User: How does this starting minibinder sit on its target, the hydrogenase maturation protease of Candidatus Hakubella thermalkaliphila?

Target: MVKIVIIGCGNLLASDDAIGIEVIKTLSQREFPPYVELIEAGTPGLSLIHMLEGADKAIIIDAVMSGAEPGTIYRFTADNLPSREIVPSSLHDLNLVDAIELGRQLQDELMPRDIVIIGVEISRAEKFRIGLTPEVERSIPQVVEAVLRELDNQTRLG

Starting design: QLLEIDPLNLGYSEEVEAAMAALPEERAREIEAEVREAREEGDPNAYFVLDADTGHLSRRYRPRQ

Structure prediction before any mutation:
């Protein structure tokens, strides 16, 4: 049986860094097959490894700061993980990429064979500021569409 | 140790109570506030998983139907 986890990372109190969380909240209003689980991860640190264990595919949504236009959507895979410098530190002193690589080193057989990171370019990540900028908020439908496309690809191939 | 919390249930399990008592008081209050907020929202598909070792709390959603 296929198991898919969709994980939104970020800090609700840091403006655009909350994009992953807000996308999960939007997705939670939809119906999904019983093999799909939605997770608002926050800043999980090493707890990310537990969220990944046992899934066949993980779709992780997180903020990216690469200097591109806010709302730009990126797709990375396990074979082409993003640079650590462009992913904000939303994982409690442990970068998202570092957590994934550590999980593979510790329990490779339990890690998903298919990991997709959907990155969203953000314009601000100021602490103690609630709410997405208009540019990033407007990207939510396209981010949701990208997630749904990943689910459709899995079901057609499986 | 991963512990589930259903915000719609009255009270916490003994395992959750013990885990929260072992956390810094500020962290325990944050968890309680988040669970309370979810209870007020009333979504029957929403629940939490507490990582007792780190104090990390994730909110999760069961599939609708």
């Amino acid at each position: 049986m296929v198991k898919i986890v969709i994980i939104g990372c970020g800090n609700l109190l840091a403006s655009d860094d909350a994009i992953g969380i807000e996308v999960i909240k939007t997705l939670s209003q939809r119906e999904f097959p019983p093999y799909v689980e939605l997770i608002e991860a926050g800043t999980p640190g090493l707890s990310l490894i537990h969220m990944l264990e046992g899934a066949d595919k993980a779709i992780i949504i997180d903020a990216v700061m690469s200097g591109a236009e806010p709302g730009t959507i990126y797709r990375f895979t396990a074979d082409n993980l993003p640079s650590r410098e462009i992913v904000p530190s939303s994982l409690h002193d442990l970068n998202l990429v570092d957590a994934i690589e550590l999980g593979r080193q510790l329990q490779d057989e339990l890690m998903p064979r298919d990991i997709v990171i959907i990155g969203v370019e953000i314009s601000r990540a100021e602490k103690f500021r609630i709410g997405l900028t208009p540019e990033v908020e407007r990207s939510i439908p396209q981010v949701v569409e990208a997630v749904l496309r990943e689910l459709d690809n899995q079901t057609r191939l499986g | 140790q991963l512990l589930e919390i259903d915000p719609l249930n009255l009270g916490y399990s003994e395992e959750v109570e013990a885990a929260m008592a072992a956390l810094p008081e500020e962290r325990a209050r944050e968890i309680e506030a988040e669970v309370r907020e979810a209870r007020e929202e009333g979504d029957p598909n929403a629940y939490f998983v507490l990582d007792a070792d780190t104090g990390h709390l994730s909110r999760r959603y069961r599939p609708r139907q």

Reply: Every structure and binding effect here is computed by a predictive model, not measured. The binder's third strand pairs with a target strand, with backbone hydrogen bonds from Arg59 to target Glu40 and from Tyr61 to target Leu38. At one end, binder Leu2, Asp51 and His56 meet the target around Ser47 and His50. At the other, binder Pro63 and Arg64 lie against the target loop spanning Glu31 to Pro34.

User: What does N45R do?

Reply: Binder Asn45 is a loop residue with no stable target contact. The mutant ranks about level with the start, which remains the current lead. Arg45 hydrogen-bonds to the backbone of target Ser28 and Arg30, but binder Arg64 loses its hold on target Ser28 and Glu31, perhaps cancelling the gain.

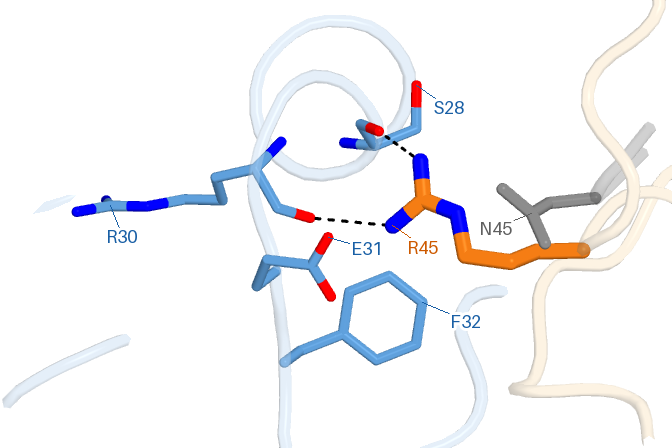
N45R near target Ser28, Arg30 and Glu31, with the old side chain gray, the new one orange and target residues blue. These views use one predicted model apiece and draw its polar contacts as dashes; only those that persist from model to model count as bonds in the text.

User: And Y47I?

Reply: Tyr47, on the binder's second strand, hydrogen-bonds to target Glu37. The substitution is predicted to impair binding. Isoleucine cannot make that bond, and binder Pro63 and Arg64 lose contacts too. A new salt bridge from binder Arg62 to target Glu37 apparently fails to compensate.

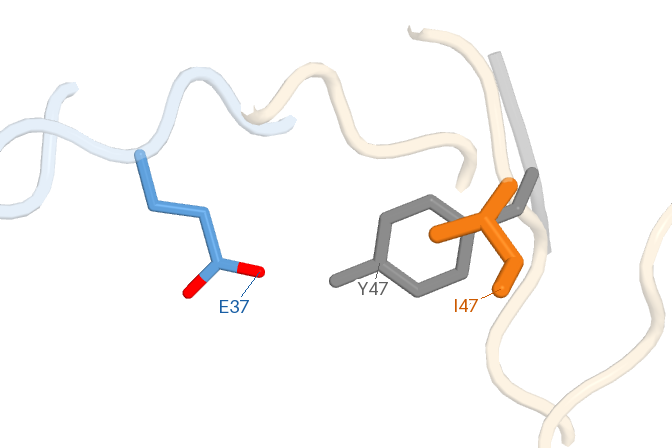
Y47I beside target Glu37.

User: What about E17R+R29A+H56N+L57F?

Reply: The binder's helical Glu17 and Arg29 are off the interface. On its third strand, His56 bonds to the backbone of target Ala41 and rests against Pro44 and Ser47, while Leu57 grazes target Ala41. This mutant scores below the current lead. Asn56 keeps only the Ser47 contact and Phe57 has none, so losing histidine's fit is a plausible but unisolated cause.

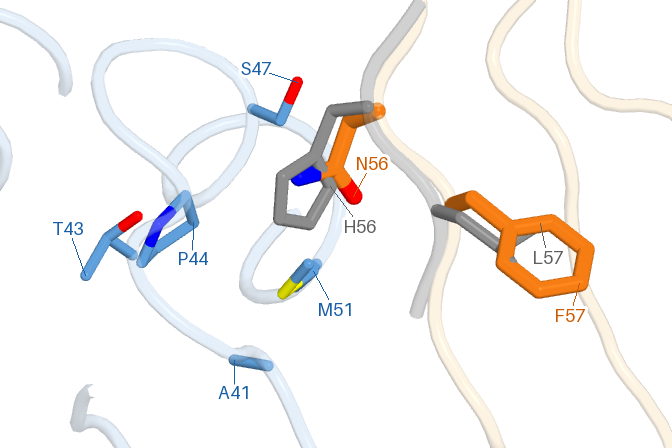
H56N and L57F near target Ala41, Pro44 and Ser47.

User: How does Y47Q+D51G+H56S+L57Y fare?

Reply: Besides Leu57, this replaces the binder strand residues that hydrogen-bond to target Glu37, Ser47 and Ala41. It ranks far worse, with no reliable placement on the target. Disturbing several polar anchors together may be responsible.

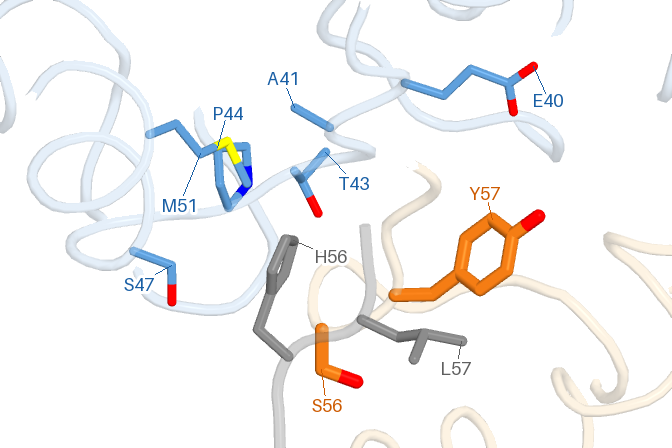
H56S and L57Y near target Ala41, Pro44 and Ser47.

User: What happens with L10P?

Reply: Leu10 lies in a binder loop outside the interface. Predicted binding is essentially unchanged, and the substitution is not kept. Proline makes no contact either, and the loop seems to tolerate its rigidity.

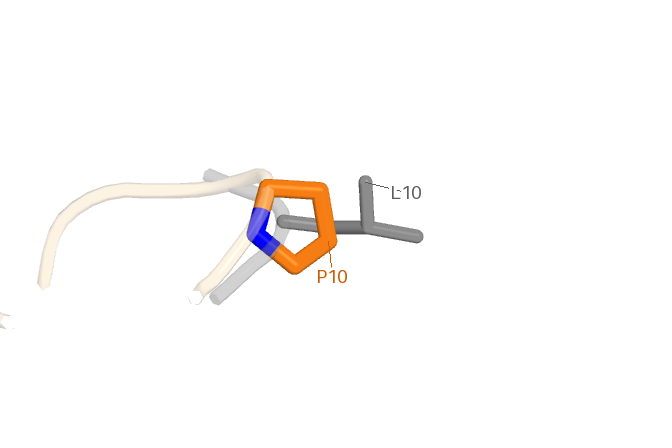
L10P, with no target residue close enough to draw.

User: And Y61A?

Reply: Binder Tyr61 nestles against target Ile24, Ser28, Leu38 and Glu40, also hydrogen-bonding to Glu40. Alanine is expected to reduce affinity sharply. No dependable pose emerges, which suggests that strand pairing needs the support of this large side chain.

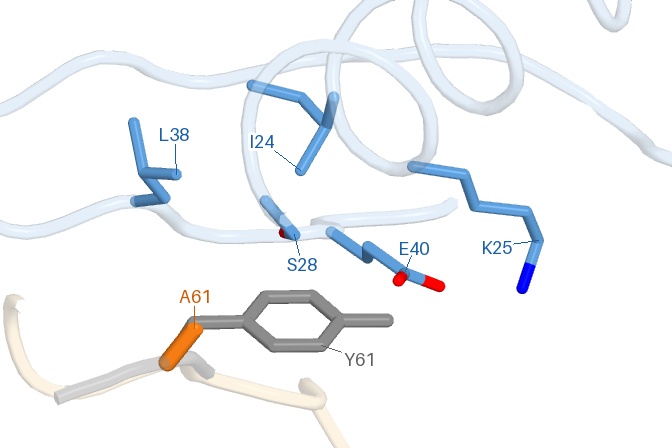
Y61A among target Ile24, Ser28, Leu38 and Glu40.

User: What about L2I+D51G+H56N+S58I?

Reply: All are binder strand positions. Leu2 leans on target His50, Asp51 and His56 hold target Ser47, and Ser58 skims target Ile39 to Ala41 and Met51. The mutant scores far below the current lead and cannot be placed with confidence. Glycine may loosen the sheet as well as remove a hydrogen bond, but the effects cannot be separated.

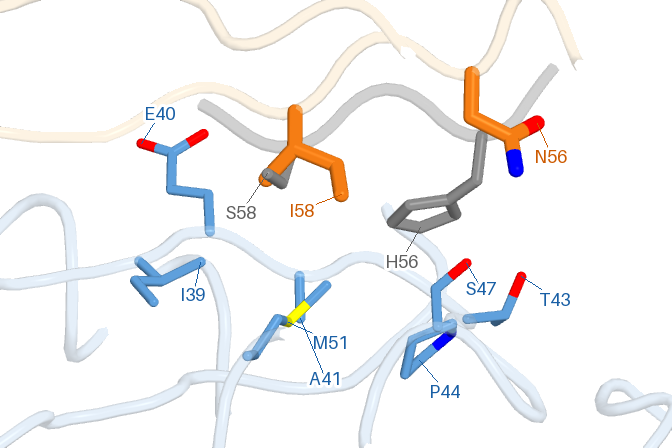
H56N and S58I near target Ile39, Ala41 and Ser47.

User: How does N45R+P63Y do?

Reply: In the binder's loops, Asn45 has no partner and Pro63 rests on target Pro33 and Pro34. The pair is predicted to improve binding and becomes the current lead. Both new residues bond to the backbone of target Ser28 and Arg30. Tyr63 also fits against target Glu31, Phe32 and Leu38, and Arg45 forms a salt bridge with Glu31, while binder Arg64 loses its hold. Since N45R alone is neutral, tyrosine's broader reach probably matters, possibly together with the arginine.

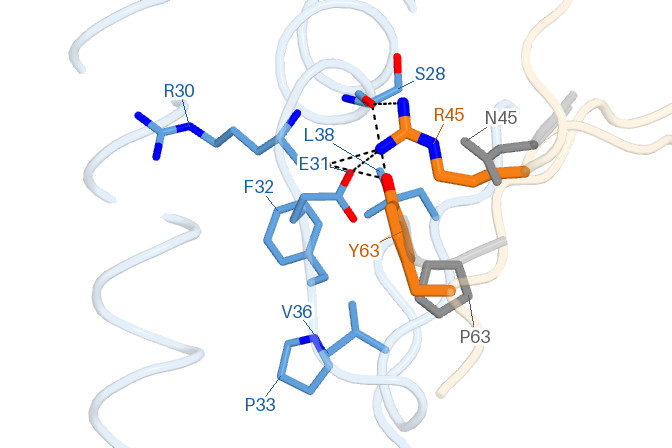
P63Y and N45R near target Ser28, Arg30, Glu31 and Phe32.

User: And R59E+Y63R?

Reply: Binder Arg59 lies along target Glu40, near the like charge of target Lys25, and Tyr63 has the contacts just described. The combination is computed to be strongly unfavorable, leaving the pose uncertain. Glutamate may repel Glu40, and arginine may not replace the ring's packing.

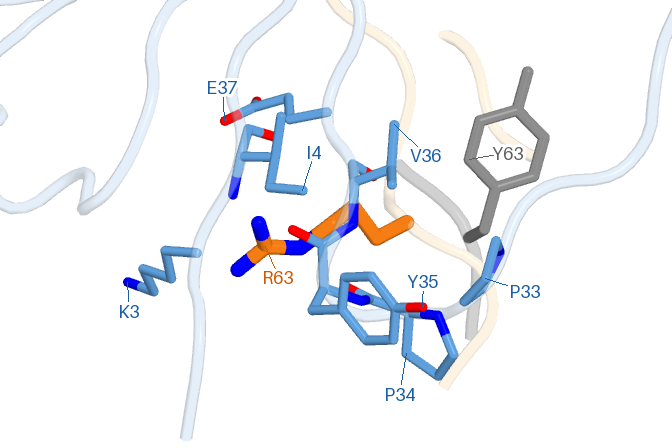
Y63R, overlaid on the current lead's pose, near target Pro33, Pro34 and Tyr35.

User: What does Y47R do?

Reply: Binder Tyr47 still bonds to target Glu37. The mutant ranks worse. Despite its complementary charge, Arg47 finds no lasting contact. Binder Thr54, Arg60 and Arg62 gain contacts, but Arg45 loses its salt bridge. Taken with Y47I, this suggests that tyrosine's shape and hydroxyl suit the site better than hydrophobicity or charge alone.

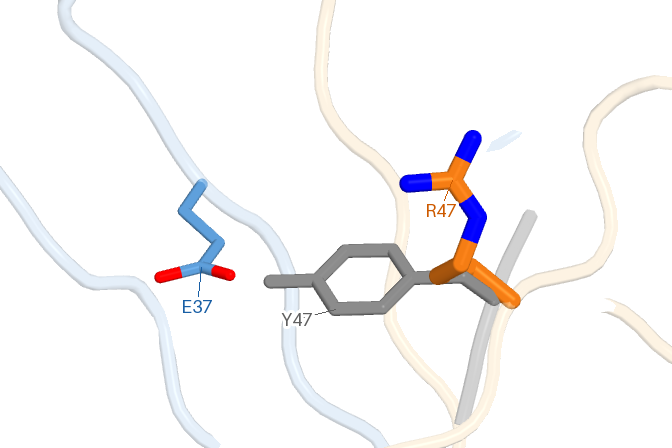
Y47R beside target Glu37.

User: What about R59H?

Reply: Binder Arg59 both packs and pairs backbones with target Glu40. Histidine is expected to reduce affinity. It keeps both interactions and removes the like charge near target Lys25, so the contacts offer no clear explanation. A long, positive side chain may simply suit Glu40 better.

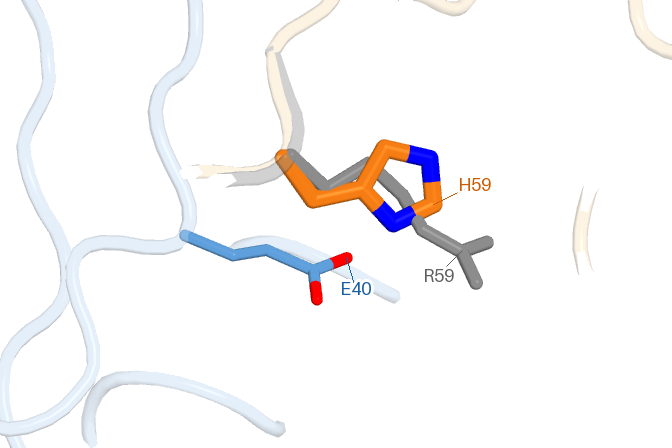
R59H beside target Glu40.

User: And T54A?

Reply: Thr54 sits in a binder loop without a consistent target partner. The mutant scores above the current lead and replaces it. Ala54 only brushes target Ser47, too little to explain the gain, though a smaller residue might let the loop settle more easily.

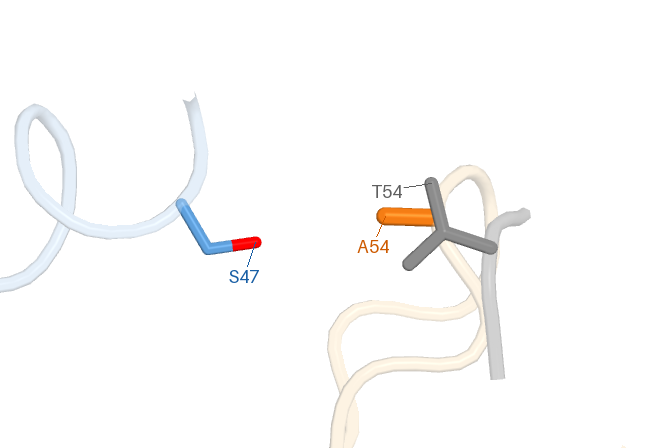
T54A beside target Ser47.

User: How does R64F fare?

Reply: Arg64, in the binder's tail, now only grazes target Pro34. The mutant ranks about the same and is not carried forward. Phe64 makes no persistent contact, so this position seems to contribute little here.

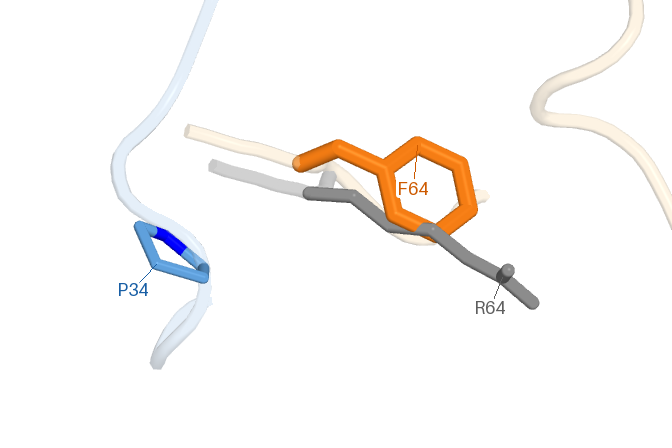
R64F near target Pro34.

User: What about E17A+R36E?

Reply: Both positions lie on binder helices, off the interface. Computed binding hardly shifts, so the current lead stays. Neither new residue engages the target, and added packing between binder Asp51 and target Ser47 brings no evident benefit.

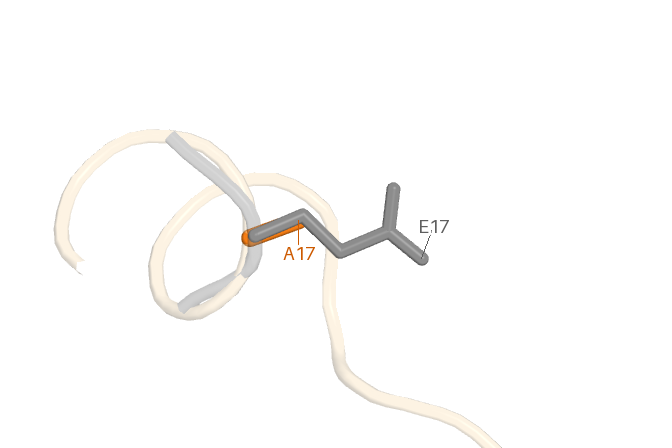
E17A, with no target residue near enough to show.

User: And L2P+R45M+Y47K+S58L?

Reply: Binder Leu2 touches target His50, Arg45 holds target Ser28, Arg30 and Glu31, Tyr47 bonds to target Glu37, and Ser58 skims the target strand. The set is predicted to impair binding severely, and no trustworthy complex results. Proline could disrupt the first strand while other substitutions remove polar anchors.

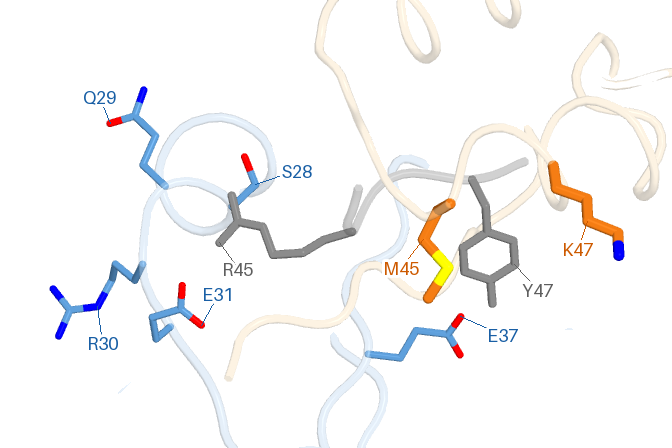
R45M and Y47K, overlaid on the current lead's pose, near target Ser28, Glu31 and Glu37.

User: What does A18R+E34A+A46V+R64F do?

Reply: The binder's helical Ala18 and Glu34 and second-strand Ala46 lack stable target contacts, and Arg64 grazes target Pro34. This mutant ranks better and becomes the current lead. Of the new residues, only Phe64 even brushes the target. Binder Arg59 gains a salt bridge to target Glu40, while Arg45 loses its bridge and Tyr63 its bond to target Ser28. R64F alone is neutral, so the others may help indirectly, perhaps through valine's preference for strands.

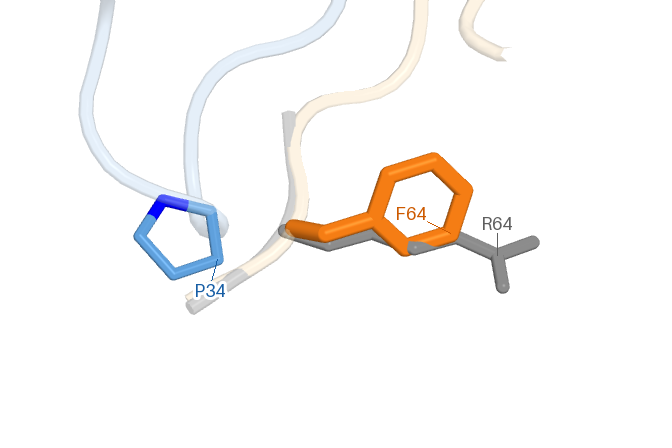
R64F beside target Pro34.

User: How about L2H+E37Q+H56N+Y63P?

Reply: Binder Leu2 meets target His50, His56 meets target Ala41, Pro44 and Ser47, and Tyr63 grips the target loop. The binder's own helical Glu37 has no partner. The set is computed to be unfavorable. His2 and Asn56 preserve their positions' contacts, but Pro63 reaches only target Pro34, and binder Tyr47 and Arg60 lose packing against target Glu37. Losing Tyr63 is a likely contributor.

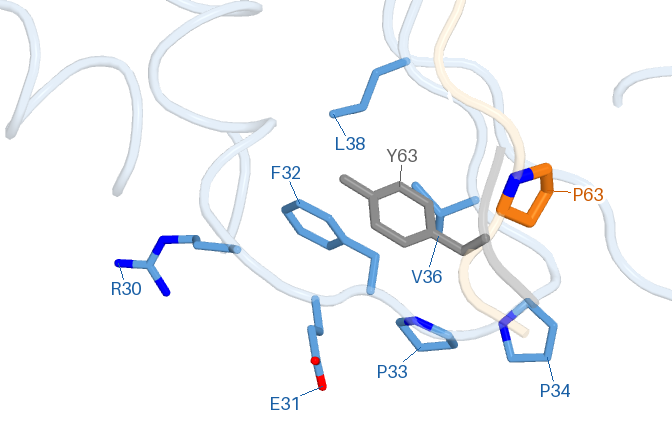
Y63P near target Arg30, Phe32, Pro34 and Leu38.

User: And L2V+S58K+R60L+Y61F?

Reply: Binder Leu2 touches target His50, Ser58 skims the target strand, Arg60 lies over target Glu37 and Ile39, and Tyr61 packs beside target Ile24 while bonding to Glu40. The mutant ranks far worse, with its placement unresolved. Phenylalanine lacks tyrosine's hydroxyl, but any of the changes along the pairing strand could contribute.

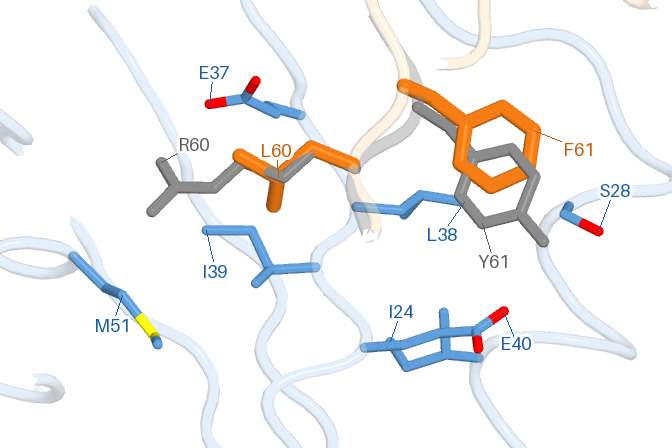
Y61F and R60L, overlaid on the current lead's pose, near target Glu37, Leu38, Ile39 and Glu40.

User: Which design ranks best overall?

Reply: The one carrying A18R+E34A+N45R+A46V+T54A+P63Y+R64F scores far above the start and has a confidently predicted interface.

Its sequence: QLLEIDPLNLGYSEEVERAMAALPEERAREIEAAVREAREEGDPRVYFVLDADAGHLSRRYRYFQ

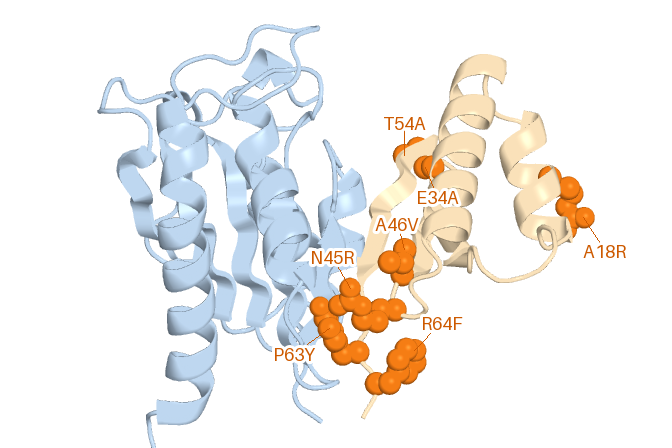
The final complex, with the target pale blue, the binder pale orange and side chains that differ from the start as orange spheres.

User: What does this target want from a binder?

Reply: The predictions favor a strand paired with target Leu38 and Glu40. On it, they favor tyrosine at binder position 61 for packing and hydrogen bonding, and a long, positive arginine at 59 beside target Glu40. Tyrosine at 47 suits target Glu37, and another at 63, accompanied by Arg45, fits the target region from Ser28 to Phe32. Small alanine is preferred to threonine at 54.

Binder Leu2 and Arg60 add packing, and Asp51 and His56 add hydrogen bonds, though their individual importance is not isolated. The predictions disfavor shrinking Tyr61 to alanine, trading Tyr47 for isoleucine or arginine, putting histidine at 59, and replacing several interface residues at once.